# Designing a minibinder for a YfiR family protein

The target was a YfiR family protein from Sphingomonadales.

Target sequence: MFVLGAVLGNSANALAATAQPGIGIPAQPGEQGAATATARIVRAILEYTRWPKPVNPVEVCIVGTAGNGAAIEAISLSDGREVAVRYLARDGFAASAGCDAYYLGALDAGAMRQWTARAHGGPVVTIAERDPQCRSEAMFCMVYSPGKVSFRLNIDAVSRSGVRIDPRVLRIAKDR

Starting binder sequence: MDWDDLTEEEKEAARKKDLREWIEMLEEEPPPDKSLIKKLKRAKKKGNITIDLEDDEEDEEDED

Here is the predicted structure of the unmutated complex.
Amino acid sequence: MFVLGAVLGNSANALAATAQPGIGIPAQPGEQGAATATARIVRAILEYTRWPKPVNPVEVCIVGTAGNGAAIEAISLSDGREVAVRYLARDGFAASAGCDAYYLGALDAGAMRQWTARAHGGPVVTIAERDPQCRSEAMFCMVYSPGKVSFRLNIDAVSRSGVRIDPRVLRIAKDR
Amino acid sequence: MDWDDLTEEEKEAARKKDLREWIEMLEEEPPPDKSLIKKLKRAKKKGNITIDLEDDEEDEEDED
């Protein structure tokens, strides 16, 4: 006669990953976690960008394969402006009129540079998903690490742009 | 003048001007964000083109 003892599996709550305090937006593992953290960063970038003329909706043009940009469509800006997403092919330059932001998805280095060159001097904020070394001349270059997402800021790209960036965006990537 | 027509010295001056304006804005906050201000001041002094938010390589001791 066997008595089955119930073994309560202890979840690994005692080993719960302690997020490193400091830099980056926490992200759950997997595509949804990265997409959610990416959208939070993009939201902050849009909120801390000042265009020379008021924009509403803010037109975000996702170029190439969106990758971690899937949640960008769901962004709500705190000041009530709407975000409108437009999807462009990697060579969709002719359809880029009216973009207020380029979110550069999965593109090779040459294509990324063509898009950042197109933004030069114009009222367009540029965000590169797959340029962690920030060599594309995008203003913001996403950085994906285990358990968090952050970015690099290219000061030269900001200086040559037609937008202004509030430096407080640099705190959104910090846990302070 | 077009950005591509600037010399490297002119580009560096524009970078430093933008960083100076950012540092001044942050210094006016109650309270000032000393950590971010120090990071921007260091980037300005070194002539950095990019700011890496994950890079905490420096000691907290700086000479003013």

Every structure and binding outcome described here was computed, not measured.

## The binder's strand

Step 1, Thr50 to Val: probably a better binder, by prediction. On the binder's strand, Thr50 had rested against target Asn154, whereas valine lay against Cys134 and Arg152. Binder Trp22 also gained contact with target Ile155 and Leu170, although some contacts disappeared, including a salt bridge from binder Glu54 to target Lys148. Valine trades threonine's hydroxyl for a methyl, which plausibly suited the sulfur of Cys134 and the hydrocarbon stem of Arg152. This design became the current lead.

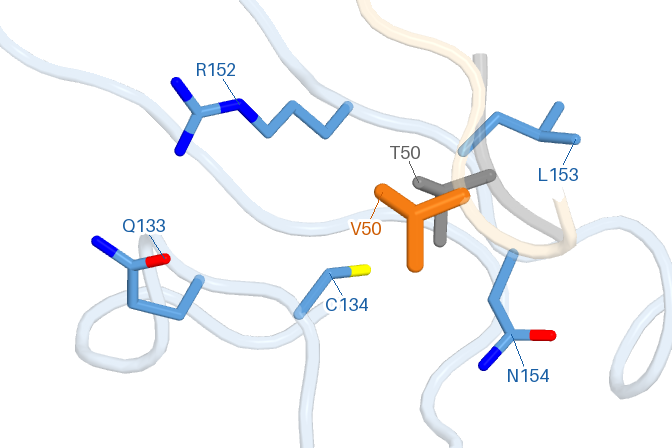
Thr50 to Val near target Cys134, Arg152 and Asn154, with the old side chain gray, the new one orange and target residues blue. The close-ups each come from a single predicted structure, whose polar contacts are dashed; the description keeps to bonds found in a majority of the models.

## The loop and helix facing target Arg168 to Lys174

In step 2, Glu29 to Asp lowered affinity in silico. From a binder loop, Glu29 had formed salt bridges with target Arg168 and Arg171. Aspartate, with the same charge but one methylene fewer, only grazed Arg168, and several binder contacts around target Lys174 were lost. The shorter reach seemed to matter in this design, and the swap was dropped.

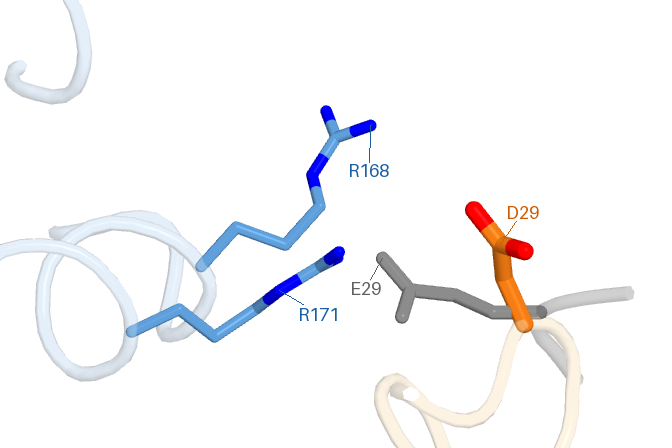
Glu29 to Asp beside target Arg168 and Arg171.

Step 3 evaluated Leu36 to Met, which was predicted to bind more loosely than the current lead. Leu36, in the binder's second helix, had touched target Leu170 and Lys174. Methionine kept only Leu170, and binder Lys39 and Leu53 also left Lys174. Both side chains are hydrophobic, so leucine's compact, branched shape may have made the difference. Leucine stayed.

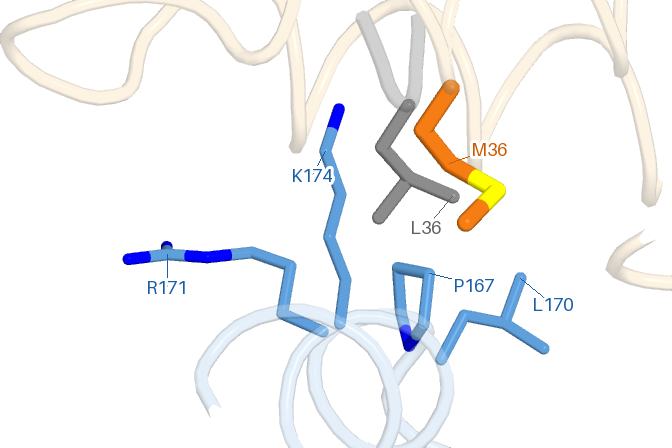
Leu36 to Met with target Leu170, Arg171 and Lys174.

## The contacts around target Ile155 and Asp156

Introduced together in step 4, Arg15 to Glu and Leu53 to Ala severely compromised predicted affinity. Arg15, in the binder's first helix, had lain against target Ile155 and formed a salt bridge with Asp156. Glutamate instead put a negative charge beside that aspartate.

In the loop after the binder's strand, Leu53 had touched target Leu170, Ala173 and Lys174. Alanine kept only Leu170 of these, though it gained packing and a backbone hydrogen bond with Phe151. Charge repulsion and lost hydrophobic bulk were both plausible causes, and this step could not separate them. Neither swap was kept.

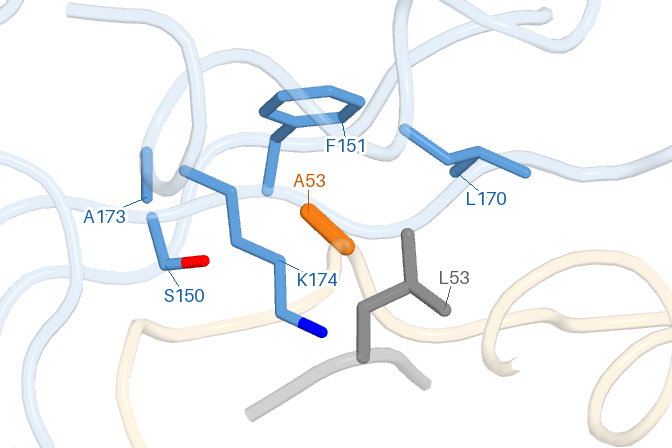
Leu53 to Ala among target Phe151, Leu170, Ala173 and Lys174.

In step 5, the Asn48 to Asp variant of the current lead was a weaker binder in the prediction. Asn48, in the loop before the binder's strand, had only brushed target Ile155, and aspartate found no lasting partner. Binder Lys39 and Leu53 lost their contacts with target Lys174, but the local contacts offered no clear explanation. The swap was set aside.

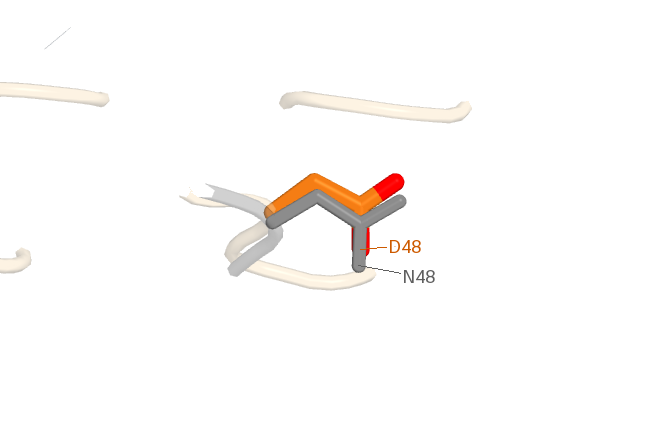
Asn48 to Asp, with no target residue near enough to be drawn.

The Arg15 to Gln variant of step 6 was expected to bind far less tightly than the current lead. Glutamine still touched target Ile155 and hydrogen bonded to Asp156, but the salt bridge was gone and the binder shifted on the target. Since even a neutral replacement was so costly, the positive charge probably helped hold the binder in place. Its loss may also have accounted for much of step 4. Arginine was retained.

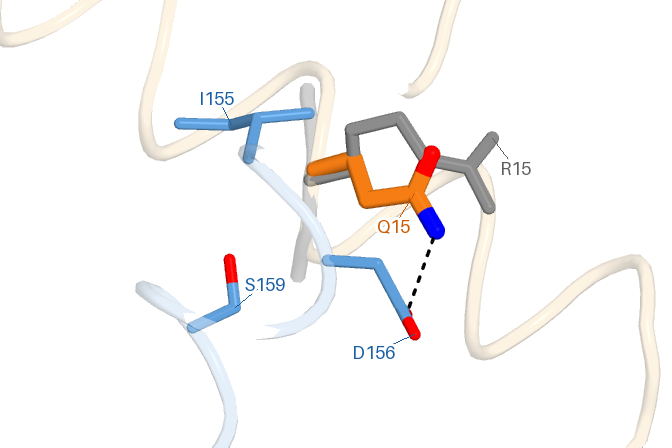
Arg15 to Gln facing target Ile155, Asp156 and Ser159.

## The strand and the edges of the interface

Step 7, Asp52 to Tyr: probably a worse binder, according to the prediction. Asp52, on the binder's strand, had formed a salt bridge with target Arg152. Tyrosine spread across Val143, Phe151 and Arg152, and binder Glu54 regained its salt bridge to target Lys148. The broader contact apparently did not repay the lost charge pair at position 52 and the packing lost elsewhere, on target Val158 and Lys174. Aspartate stayed.

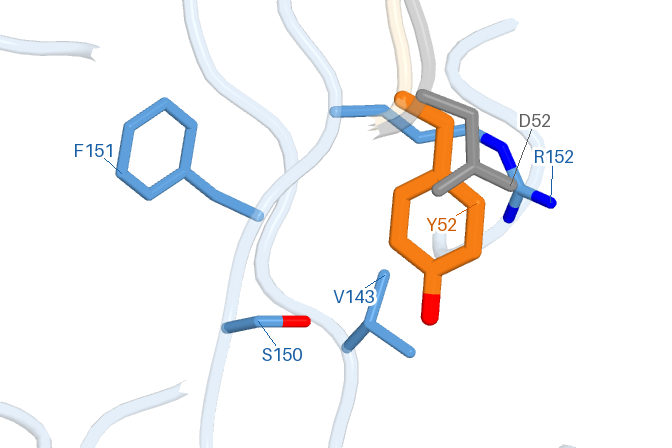
Asp52 to Tyr against target Val143, Phe151 and Arg152.

In step 8, Glu21 to Asn with Glu54 to His left affinity about unchanged in silico. Glu21, in the binder's first helix, had paired with target Arg164, while asparagine made no steady contact. In the loop after the strand, Glu54 had rested on target Ile23, and histidine merely skimmed Lys148, Ser150, Ala173 and Asp175. Unless the effects cancelled, neither glutamate contributed much, so salt bridges seemed to differ widely in value. The current lead stood.

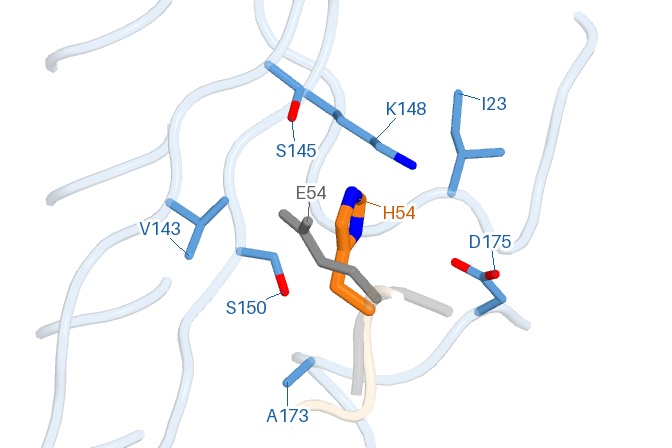
Glu54 to His near target Ile23, Lys148, Ser150, Ala173 and Asp175.

## The surface around target Leu170 and Arg171

Step 9 tested Leu36 to Phe, and the modelled binder was far looser than the current lead. The ring touched target Leu170 and Arg171 in place of Leu170 and Lys174. As with methionine, binder Lys39 and Leu53 also lost Lys174. The two swaps suggested a site selective for shape, where a rigid aromatic ring fitted even less well than a flexible chain. Leucine again stayed.

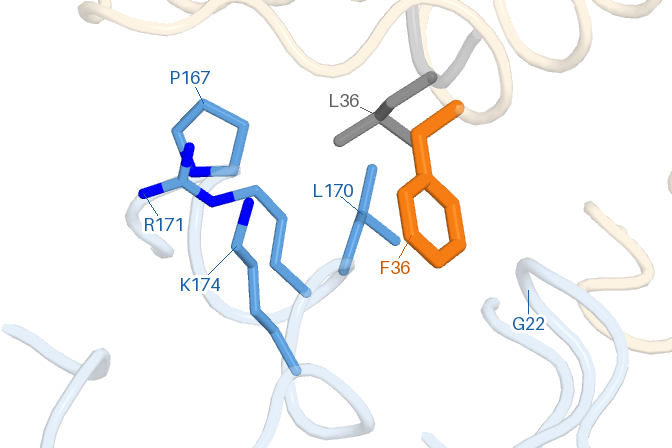
Leu36 to Phe beside target Leu170, Arg171 and Lys174.

Introduced in step 10, Glu29 to Gln roughly conserved predicted affinity. Glutamine gave up the salt bridges to target Arg168 and Arg171 but still lay against Arg168. It matches glutamate in length, whereas the aspartate of step 2 matched it in charge. In this lead, then, reach appeared to count for more than charge. With no gain, the swap was not adopted.

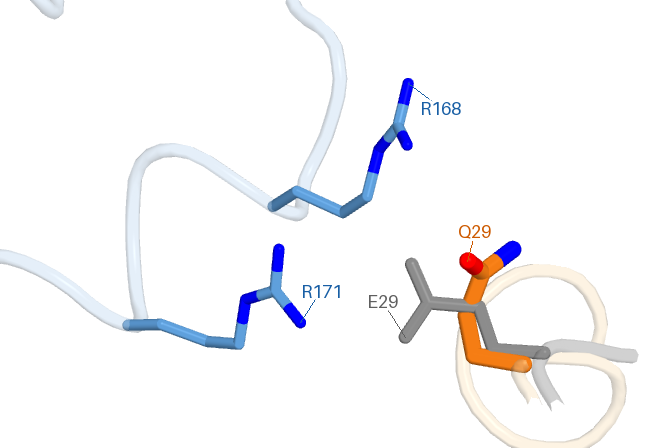
Glu29 to Gln beside target Arg168 and Arg171.

## Hydrophobic contacts of the strand and first helix

In step 11, the Val50 to Ile variant was computed to be about as effective a binder as the current lead. Isoleucine kept target Cys134 and Arg152 and added Asn154, while binder Trp22 lost target Val158. Both residues are nonpolar and beta-branched, a shape that suits strands, and the extra carbon seemed to add little. Valine remained.

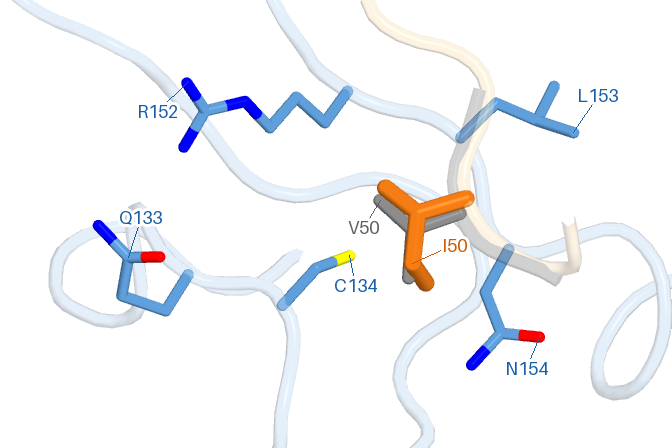
Val50 to Ile with target Cys134, Arg152 and Asn154.

The Trp22 to Leu variant of step 12 was expected to bind less tightly than the current lead. From the binder's first helix, Trp22 had nestled among target Leu153, Ile155, Val158, Ile165, Pro167 and Leu170, and had hydrogen bonded to the backbone of Ile165. Leucine reached only Pro167. It probably left this hydrophobic patch underfilled, and it has no equivalent of the indole NH to donate that bond. Tryptophan was kept.

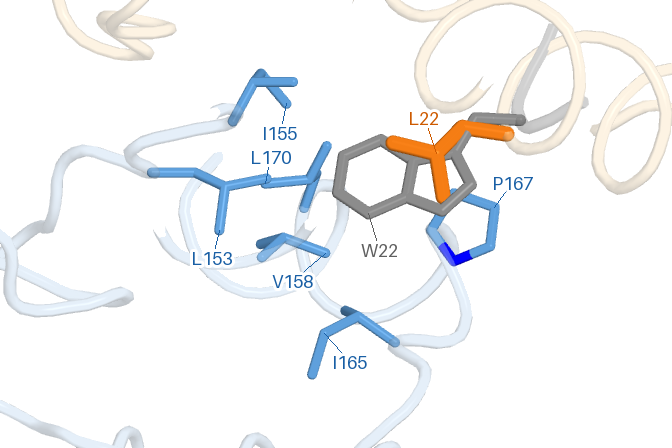
Trp22 to Leu among target Leu153, Ile155, Val158, Ile165, Pro167 and Leu170.

## The first helix and the loop after the strand

Step 13, Asp18 to Leu with Glu54 to Ala: probably a better binder, by prediction. In the binder's first helix, Asp18 had hydrogen bonded to target Ser159, whereas leucine lay against both Val158 and Ser159. Ala54 left target Ile23, touched Val143 and made a backbone hydrogen bond to Lys148. Next door, binder Leu53 gained packing and a backbone hydrogen bond with target Phe151.

Leucine may have extended the hydrophobic contact beside Trp22, and the small alanine may have let the loop settle along the target's strand. Neither swap was tested alone, so the credit belonged to the pair. Although binder Glu29 lost its salt bridge to target Arg168, this design became the current lead.

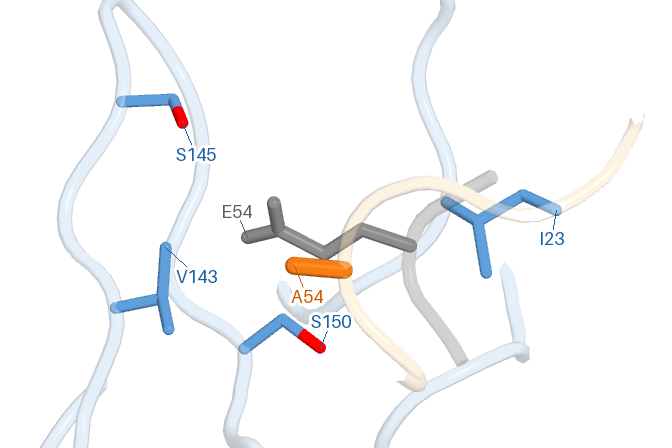
Glu54 to Ala near target Ile23, Val143 and Ser150.

In step 14, Leu53 to Met did not appreciably alter affinity in silico. Methionine preserved the backbone bond to target Phe151 and the packing on Phe151, Leu170 and Ala173. It added contact with Lys174 and a backbone hydrogen bond to Ser150, to no evident benefit. Unlike position 36, this site seemed to accept either hydrophobic shape. The current lead was unchanged.

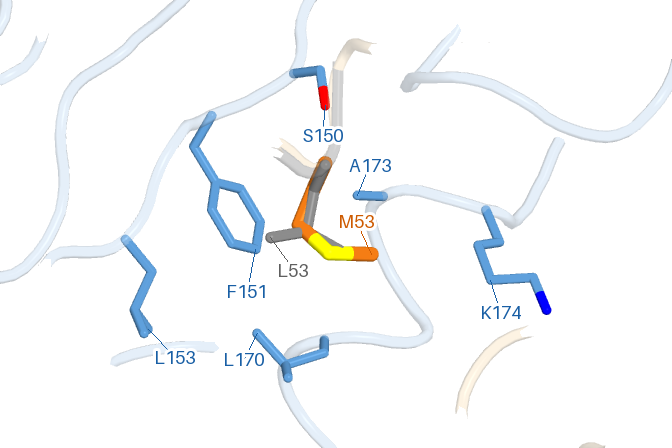
Leu53 to Met among target Ser150, Phe151, Leu170, Ala173 and Lys174.

Step 15 evaluated Trp22 to Pro with Asp52 to Asn, predicted to bind far more loosely than the current lead. No reliable bound arrangement emerged, so new contacts could not be read. Proline removed the ring that had covered the target's hydrophobic patch, and it tends to break helices. Asparagine removed the charge that had paired with target Arg152. Other swaps at each position had already hurt, so both may have contributed. Neither was kept.

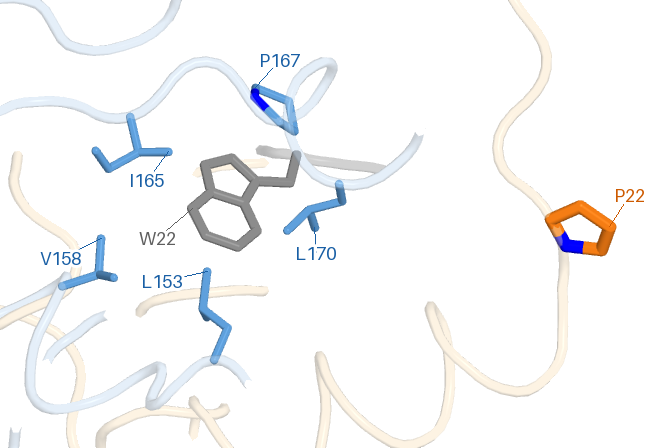
Trp22 to Pro, with the variant laid onto the earlier design's pose, near target Leu153, Val158, Ile165, Pro167 and Leu170.

## The binder's loops

Introduced together in step 16, Leu53 to Met and Glu57 to Asp largely conserved predicted affinity. Methionine again covered target Phe151, Leu170 and Ala173 and bonded through its backbone to Ser150 and Phe151. Position 57, in the binder's acidic tail, had no steady target contact with either residue. The result agreed with step 14, and the current lead stayed.

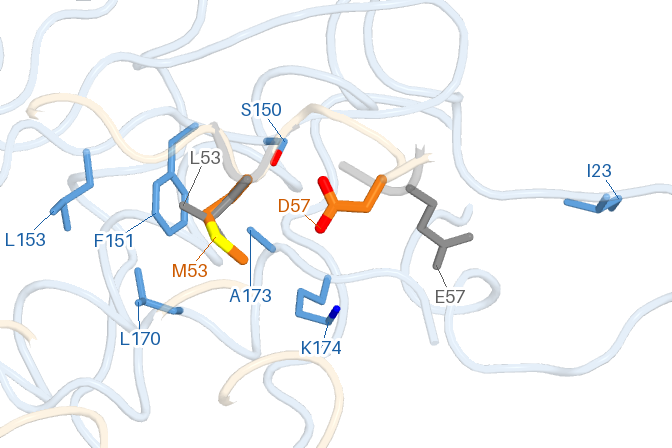
Leu53 to Met, made alongside Glu57 to Asp, with target Ser150, Phe151, Leu170 and Ala173.

In step 17, the variant carrying Asp5 to Glu and Glu29 to Asp was modelled as about equal to the current lead. Loop position 5 had no lasting target contact before or after. Asp29 lost the packing on target Arg168 and the salt bridge to Arg171, which it now only grazed, while binder Pro31 gained contact with Arg171.

The same swap had hurt in step 2. This lead already lacked the Arg168 salt bridge and perhaps depended less on position 29, though an offsetting effect of Glu5 could not be excluded. Neither swap was adopted.

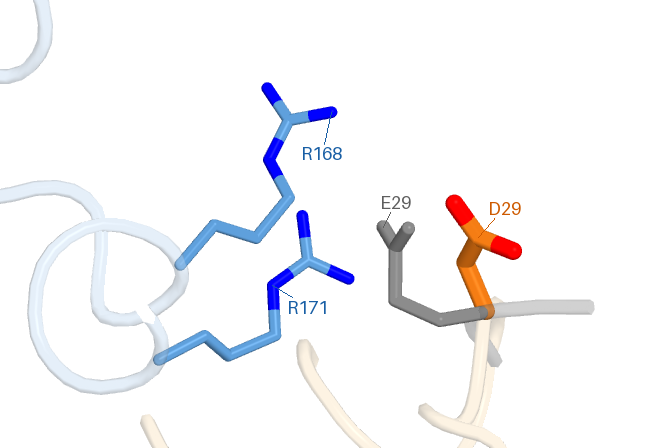
Glu29 to Asp near target Arg168 and Arg171.

## The whole interface

The best design was that of step 13, carrying Thr50 to Val, Asp18 to Leu and Glu54 to Ala. It was predicted to bind far better than the starting design, with a confidently modelled interface.

Final binder sequence: MDWDDLTEEEKEAARKKLLREWIEMLEEEPPPDKSLIKKLKRAKKKGNIVIDLADDEEDEEDED

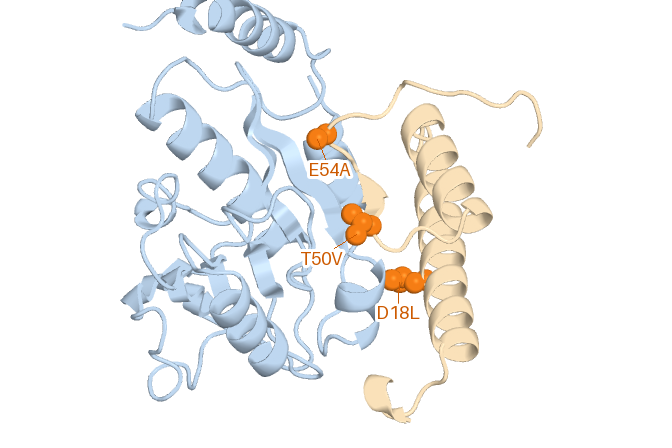
The final complex, with the target pale blue, the binder pale orange and side chains that differ from the start as orange spheres.

The predictions favored a binder that covered the target's hydrophobic patch while running a strand along its backbone. Binder Trp22 supplied a large aromatic ring between target Leu153, Val158, Pro167 and Leu170, plus a hydrogen bond to Ile165. Leu36 supplied a compact, branched side chain against target Leu170. Binder Ile49, Ile51 and Leu53 made backbone bonds to target Ile155, Leu153 and Phe151, respectively.

Along that stretch, the predictions favored valine or isoleucine at binder position 50 and leucine or methionine at 53. Leu18 and Ala54 were favored as a pair. The charges that seemed most valuable were binder Arg15 opposite target Asp156 and binder Asp52 opposite target Arg152. Position 29 tolerated neutral glutamine, while the shorter aspartate gave mixed results.

The predictions argued against removing or reversing the charge at binder position 15, shrinking Trp22, placing methionine or phenylalanine at 36, and putting tyrosine at 52 or aspartate at 48. Added contacts alone did not reliably improve predicted binding: shape and charge had to suit the particular patch of target.